Client: What surface does this nanobody cover on the Schistosoma PCI domain-containing protein?

The target sequence: MKLSLEHVKEKWRSNTDYHWVCEQFKSIRQDLTVQGIEDDFAVSVYEAHADVALEAGDFEEFHQCQSQLLRLHKEGLGVSRLLEFTAYRLLYYIFTLDILGKLIALRKLLYYPTGA

The starting nanobody: EVQLVESGGGLVQPGGSLRLSCAASGRTSSVFGMGWFRQAPGQEREFVALIHPDVGVTDYSDSAKGRFTISRDNAKNTVYLQMNSLKPEDTGVYFCAAFRLSRGLEEYWGQGTQVTVSS

Co-folded model of the target and the binder:
């Protein structure tokens, strides 16, 4: 599994198609789940996938990686990049709260409520 | 895809209360907003209440503030709208909405549940 992880990371750096890279990361993550691996190696897989997803603008996959990292962080794993990924999680919440605020404001502007 | 199922609508007298439920299923992990909109006959659909399921931040229309409360279950897949001090003006079809972030913004809507407030 460590060789597979390094291979996929190297392919991403050589400008391989994101869809292929993402599918390889998902395959490695599935193997972690099937084998019950929840150690610092599992953290490194989710961190690497999150880095790639963020570079590619794949917010859905990034959020899924963050959810798994949060669980592993709560178990005391992944301390080296903990602050970095906590900051990413906070930025994601700020971003999605901003979208909701804009959606509501646009709806009020285009369709003014009459319930006063 | 996300599927939304509303329940809890009905007939109630003025001053009464109702609790609406909206259960989400499917690809809900990237849903970052859930809420309620309502539509009276001959009118546009209007905002009532919204919640960010992960953070728990809420927002309400002016007509809903102080009377309605939006909340979520522990799994963050079901949202509730507690409606108190109901008025005839609250009558309409109440639609659940979910906002999902994938490559872009996606909106999902339920079929609606009728709320009728009349004496």
């Amino acid at each position: 599994m460590k060789l597979s992880l390094e291979h996929v990371k190297e392919k991403w750096r050589s400008n391989t198609d994101y869809h292929w890279v993402c599918e390889q990361f998902k395959s490695i993550r599935q193997d972690l789940t099937v084998q019950g691996i929840e150690d610092d190696f599992a953290v490194s897989v989710y961190e690497a996938h999150a880095d790639v997803a963020l570079e590619a603008g794949d917010f859905e996959e990034f959020h899924q990686c963050q959810s798994q990292l949060l669980r592993l962080h709560k178990e005391g794993l992944g301390v080296s990049r903990l602050l970095e990924f906590t900051a990413y999680r906070l930025l994601y919440y700020i971003f999605t709260l901003d979208i909701l605020g804009k959606l509501i404001a646009l709806r009020k502007l285009l369709y003014y409520p009459t319930g006063a | 895809e996300v599927q939304l199922v509303e329940s809890g609508g009905g007939l109630v007298q003025p001053g009464g209360s109702l609790r609406l439920s909206c259960a989400a299923s499917g690809r809900t992990s990237s849903v970052f907003g859930m809420g309620w909109f309502r539509q009276a006959p001959g009118q546009e659909r209007e905002f009532v209440a919204l919640i960010h399921p992960d953070v728990g931040v809420t927002d309400y229309s002016d007509s809903a503030k102080g009377r309605f409360t939006i909340s979520r279950d522990n799994a963050k897949n079901t949202v509730y709208l507690q409606m108190n001090s109901l008025k005839p003006e609250d009558t309409g079809v109440y639609f659940c909405a979910a906002f999902r972030l994938s490559r872009g913004l996606e909106e999902y809507w339920g079929q609606g549940t009728q709320v009728t407030v009349s004496s």

Consultant: It covers a helical face where a largely hydrophobic stretch, including target L97, L100, L103 and I104, is bordered by acidic E60 and basic R107 and K108. Numbering is sequential along each chain, not an antibody scheme. All structures and binding outcomes here are computed, and none is measured.

Client: What does L101→E do in CDR3?

Consultant: The mutant is predicted to bind more weakly than the parent sequence, meaning the best design so far. Leucine rests against target F59 and F95, while glutamate keeps only F95. A charge probably suits this aromatic patch poorly, even though binder D59 gains a salt bridge to target K108.

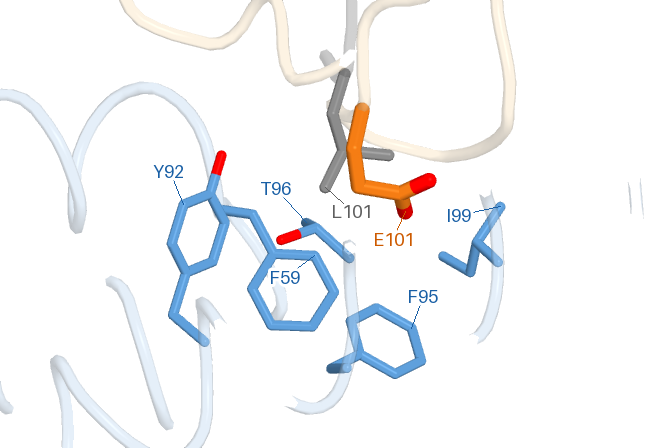
L101→E beside target F59 and F95, with the old side chain gray, the new one orange and target residues blue. Here and below, any dashes link polar atoms that lie close in one sampled model; some don't hold up in repeat predictions, and the text doesn't count them.

Client: And D59→K in CDR2 with R100→G in CDR3?

Consultant: That scores far below the parent sequence. Binder D59 originally touches target I104, and R100 pairs with target E60. The mutant cannot be placed reliably. Losing the salt bridge could hurt, as could putting lysine near target K108.

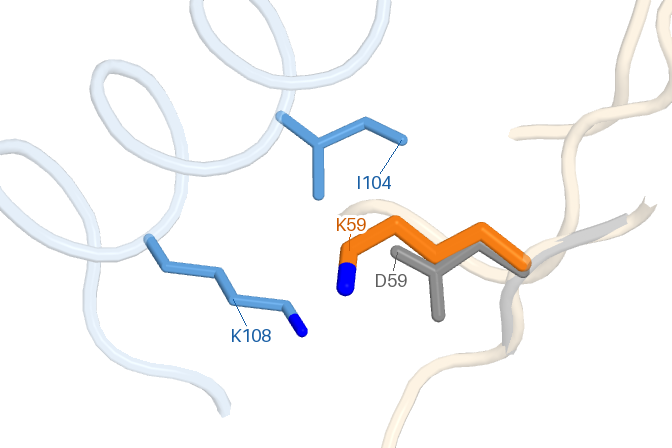
D59→K laid onto the parent pose, near target I104 and K108.

Client: How about L50→F and H52→G in CDR2, with S102→H in CDR3?

Consultant: Predicted binding is much weaker. In the parent, L50 meets target L100 and I104, H52 hydrogen-bonds to target T96 amid leucines, and S102 grazes target F59 and E60. Adding bulk while removing a ring may spoil the fit, but the mutant's placement is uncertain.

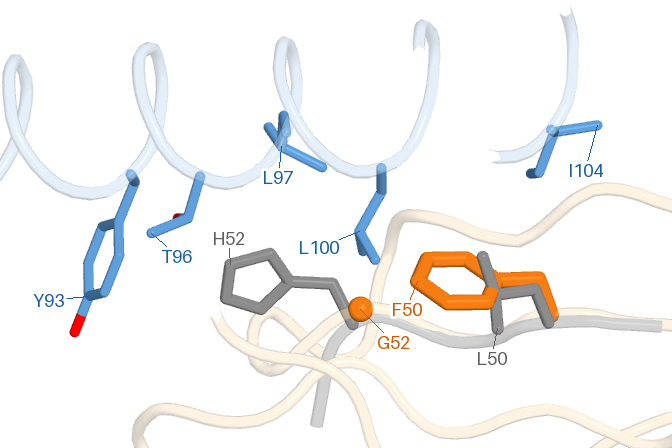
L50→F and H52→G overlaid on the parent pose, with target T96, L97, L100 and I104.

Client: What happens with R103→F in CDR3?

Consultant: It comes out ahead in the prediction and becomes the parent sequence. Arginine has no stable contact, whereas phenylalanine lies against target Y18, G57 and D58, apparently extending the interface with its flat ring. Binder S102 gains a backbone-to-backbone hydrogen bond with target F59, and L105 reaches target I99, although S29 loses its backbone hydrogen bond to target H63.

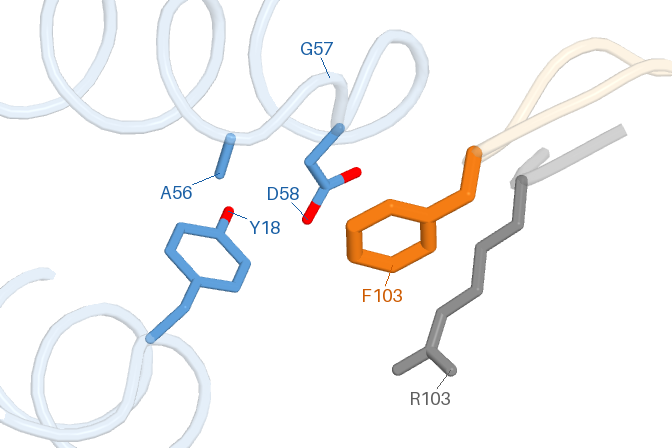
R103→F beside target Y18, G57 and D58.

Client: What of D54→P in CDR2 with F99→Y in CDR3?

Consultant: The pair scores far below the new parent sequence. There, D54 touches target Y93, and F99 sits against target L100 and L103. No dependable arrangement emerges for the mutant. Proline may strain the loop, or tyrosine's hydroxyl may be unwelcome among leucines.

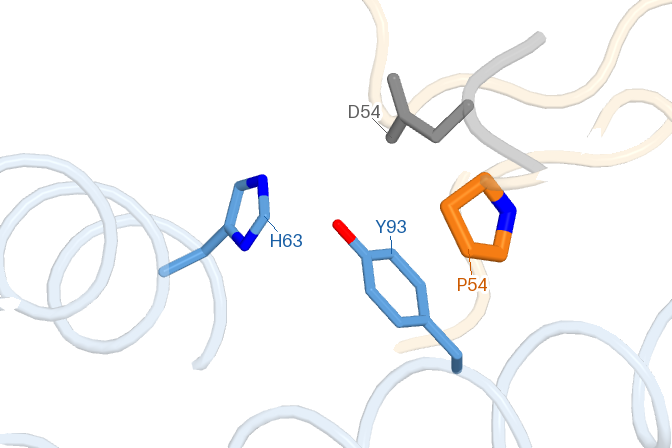
D54→P superimposed on the parent pose, near target H63 and Y93.

Client: And D59→G with F99→V?

Consultant: This mutant is predicted to bind far more weakly. The original side chains touch target I104, L100 and L103, but the new contacts are unresolved. Valine may be too short to replace the ring, and glycine may loosen CDR2.

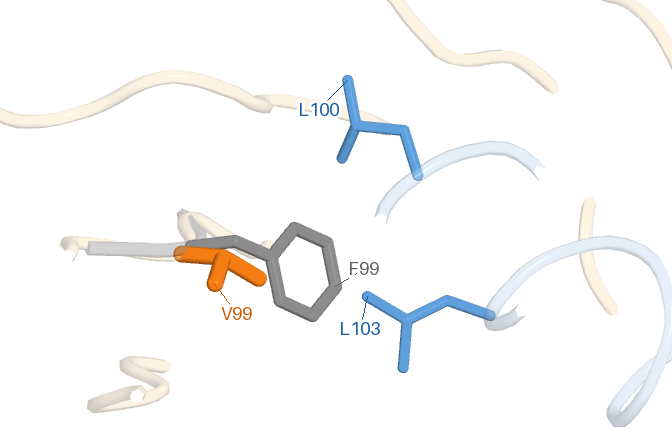
F99→V laid onto the parent pose, beside target L100 and L103.

Client: How do R100→K, F103→Y and L105→Y fare together in CDR3?

Consultant: They come out behind in the prediction. K100 retains the salt bridge to target E60. Y103 hydrogen-bonds to target D58 but leaves Y18, and Y105 keeps target L103 but loses I99. Binder R27's salt bridge and S102's backbone bond also disappear, so the losses seem to outweigh the new hydrogen bonds.

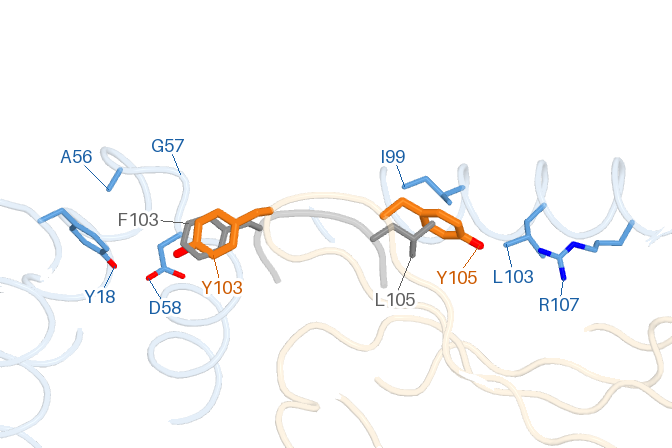
F103→Y and L105→Y with target Y18, D58, I99 and L103.

Client: What about L105→Y alone?

Consultant: It scores about level with the parent sequence, which keeps leucine. Either side chain contacts target I99 and L103. This suggests that the previous setback involves the other substitutions or their combination with this one.

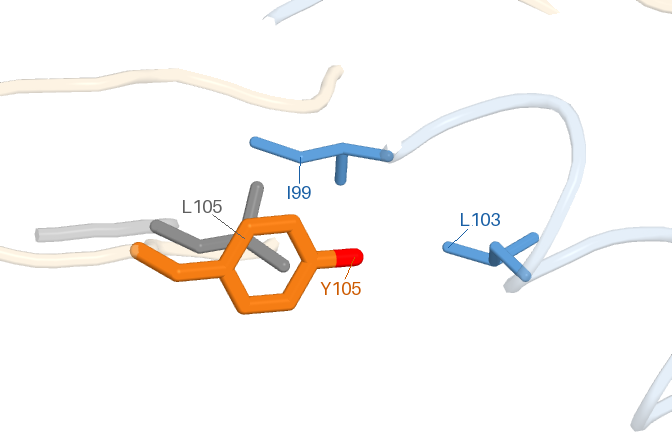
L105→Y beside target I99 and L103.

Client: And R100→Q, L105→F and E107→D, all in CDR3?

Consultant: Predicted binding is weaker. F105 preserves leucine's contacts, but Q100 only brushes target E60, and the shorter D107 gives up target R107, merely skimming target T114 and G115. The lost salt bridges are a likely cause, though neither is tested alone.

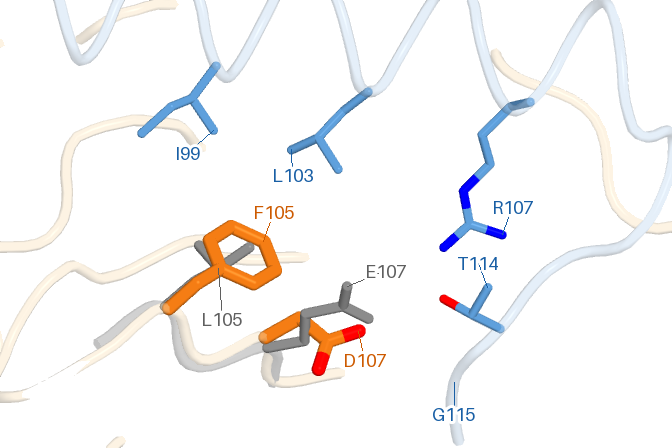
L105→F and E107→D with target I99, L103, R107, T114 and G115.

Client: What does L101→K do?

Consultant: It scores far below the parent sequence. Leucine's contacts with target F59 and F95 give way to an unreliable placement. Since both charges fare poorly here, the patch probably needs a nonpolar partner.

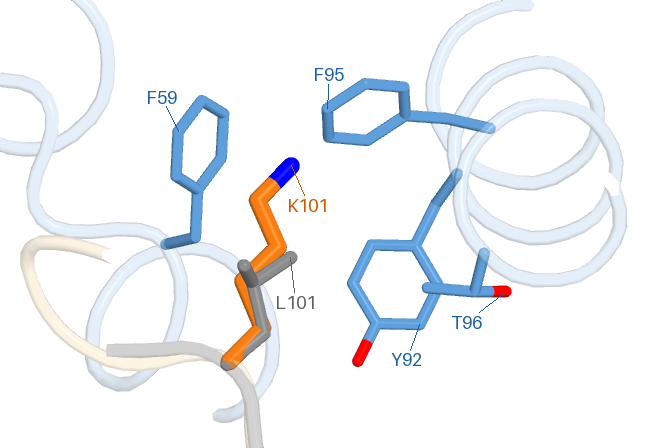
L101→K overlaid on the parent pose, near target F59, Y92 and F95.

Client: How about L50→A, F99→Y and S102→L?

Consultant: The mutant falls far behind in the prediction. A50 and Y99 both lose target L100, keeping I104 and L103 respectively. L102 trades the backbone bond with target F59 for contact with E60, whose salt bridges to binder R27 and R100 vanish. Both hydrophobic packing and charge pairing appear to suffer.

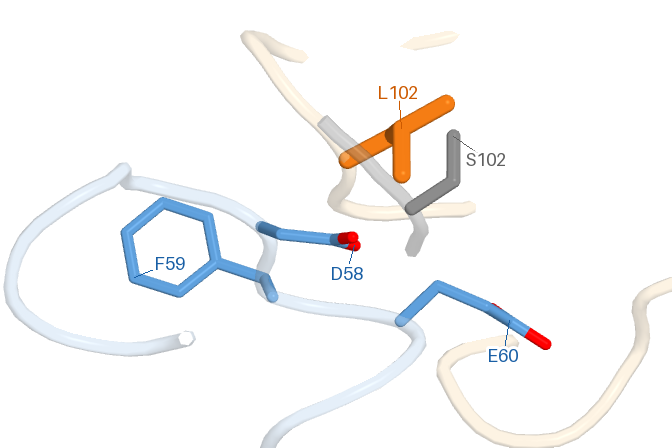
S102→L beside target D58, F59 and E60.

Client: What comes of F32→V in CDR1 with V55→L in CDR2?

Consultant: This mutant is predicted to bind more tightly, and both substitutions enter the parent sequence. V32 keeps target T96 and L100 but releases I99, while L55 retains target Y93 and L97. Binder S30 gains a hydrogen bond to target E60, and L101 reaches target Y92. Binder H52 shifts its packing from target T96 and L100 to Y93, and L105 loses target L103. The loops may settle better, but these mixed changes single out neither substitution.

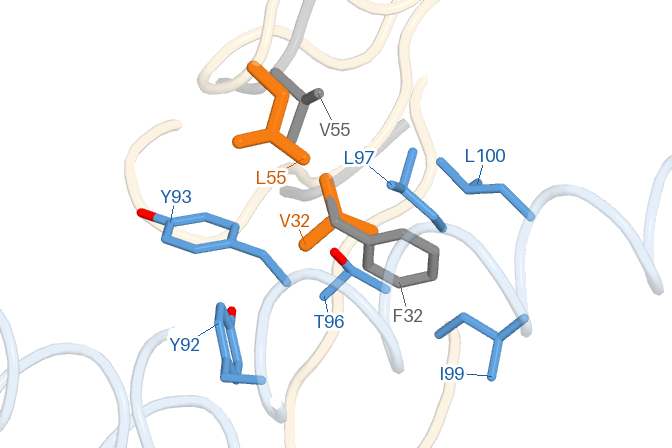
F32→V and V55→L with target Y93, T96, L97, I99 and L100.

Client: And V32→Y with S102→K?

Consultant: Predicted binding is far weaker. Y32 regains target I99, and K102 keeps the backbone bond while touching target E60. However, binder R27 loses its salt bridge to E60, and L101 loses target Y92. The larger side chains may displace useful neighbours.

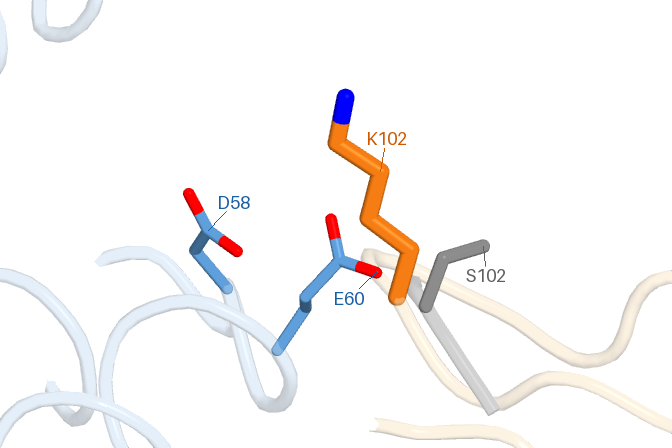
S102→K beside target D58 and E60.

Client: What about V32→Q, R100→H and S102→N?

Consultant: Together they score far below the parent sequence. The original residues contact target T96 and L100, E60, and F59 respectively, but the mutant has no trustworthy pose. Mostly neutral histidine probably replaces arginine poorly, and glutamine brings polarity beside a leucine.

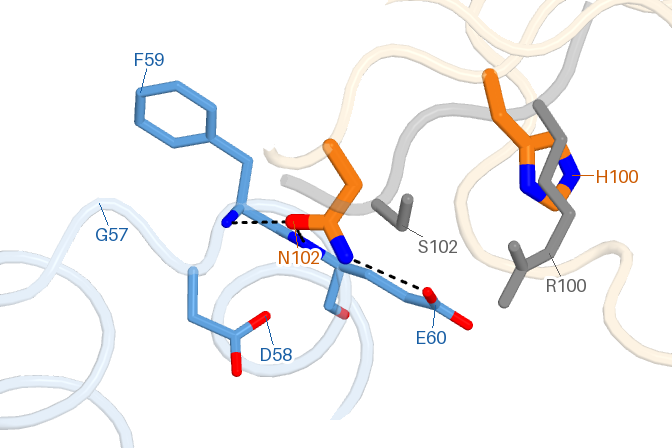
S102→N and R100→H near target D58, F59 and E60.

Client: How does L101→P fare?

Consultant: It is predicted to bind much more weakly. Leucine now contacts target F59, Y92 and F95, while proline's contacts cannot be assigned. Proline likely lacks the reach to fill this site and may also distort CDR3.

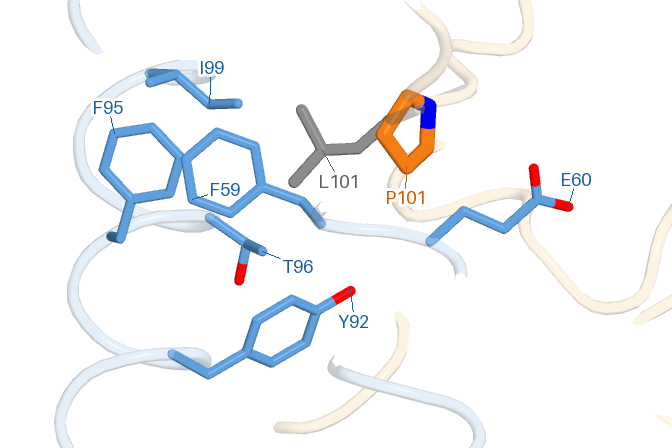
L101→P superimposed on the parent pose, with target F59, Y92 and F95.

Client: And S30→N in CDR1, with P53→L and D54→E in CDR2?

Consultant: That scores above the parent sequence, and all three are kept. N30 still touches target E60 but hydrogen-bonds to target Y92 instead, while binder S29 bonds to E60. E54 stays against target Y93 and adds hydrogen bonds to it and target H63, plausibly through its longer reach. Binder position 53 has no stable contact before or after, so contacts cannot explain any contribution it makes.

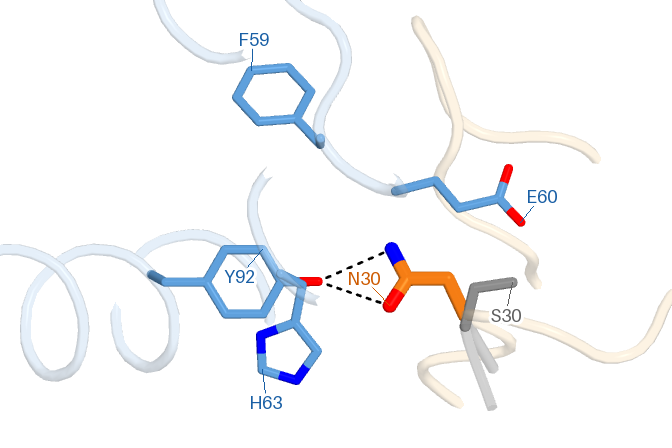
S30→N beside target E60, H63 and Y92.

Client: Which design is best overall?

Consultant: That one, combining S30→N, F32→V, P53→L, D54→E, V55→L and R103→F. Its predicted binding is far stronger than the starting nanobody's, with a confidently modelled interface.

Its sequence: EVQLVESGGGLVQPGGSLRLSCAASGRTSNVVGMGWFRQAPGQEREFVALIHLELGVTDYSDSAKGRFTISRDNAKNTVYLQMNSLKPEDTGVYFCAAFRLSFGLEEYWGQGTQVTVSS

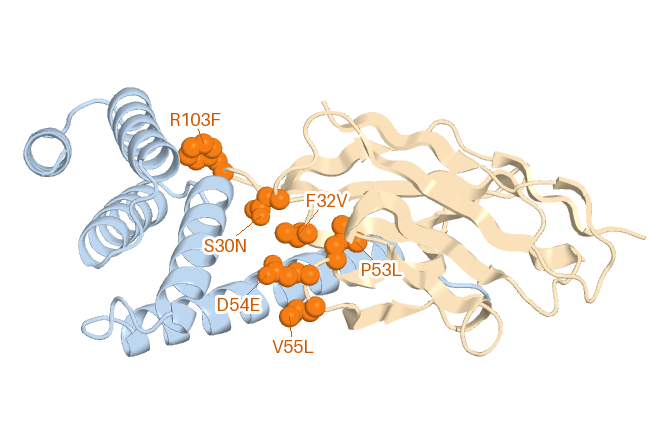
The whole final complex, with the target pale blue, the binder pale orange and side chains changed from the start as orange spheres.

Client: So what does this target want from a binder?

Consultant: The predictions favor nonpolar side chains in CDR3, most clearly leucine at binder 101 against target F59, Y92 and F95, and phenylalanine at 103 against target Y18, G57 and D58. Binder 105 accepts leucine or tyrosine.

Combined substitutions give less direct support for covering the target's leucine-rich stretch with binder V32, L50, H52, L55 and F99. Around it, the predictions favor complementary charges, with binder R27 and R100 facing target E60 and binder E107 facing target R107. They also favor hydrogen-bonding side chains at binder 30 and 54, and a small serine at 102.

Avoid charge or proline at binder 101. Be wary of combinations that enlarge 102, replace F99 or L50, or break the salt bridges to target E60.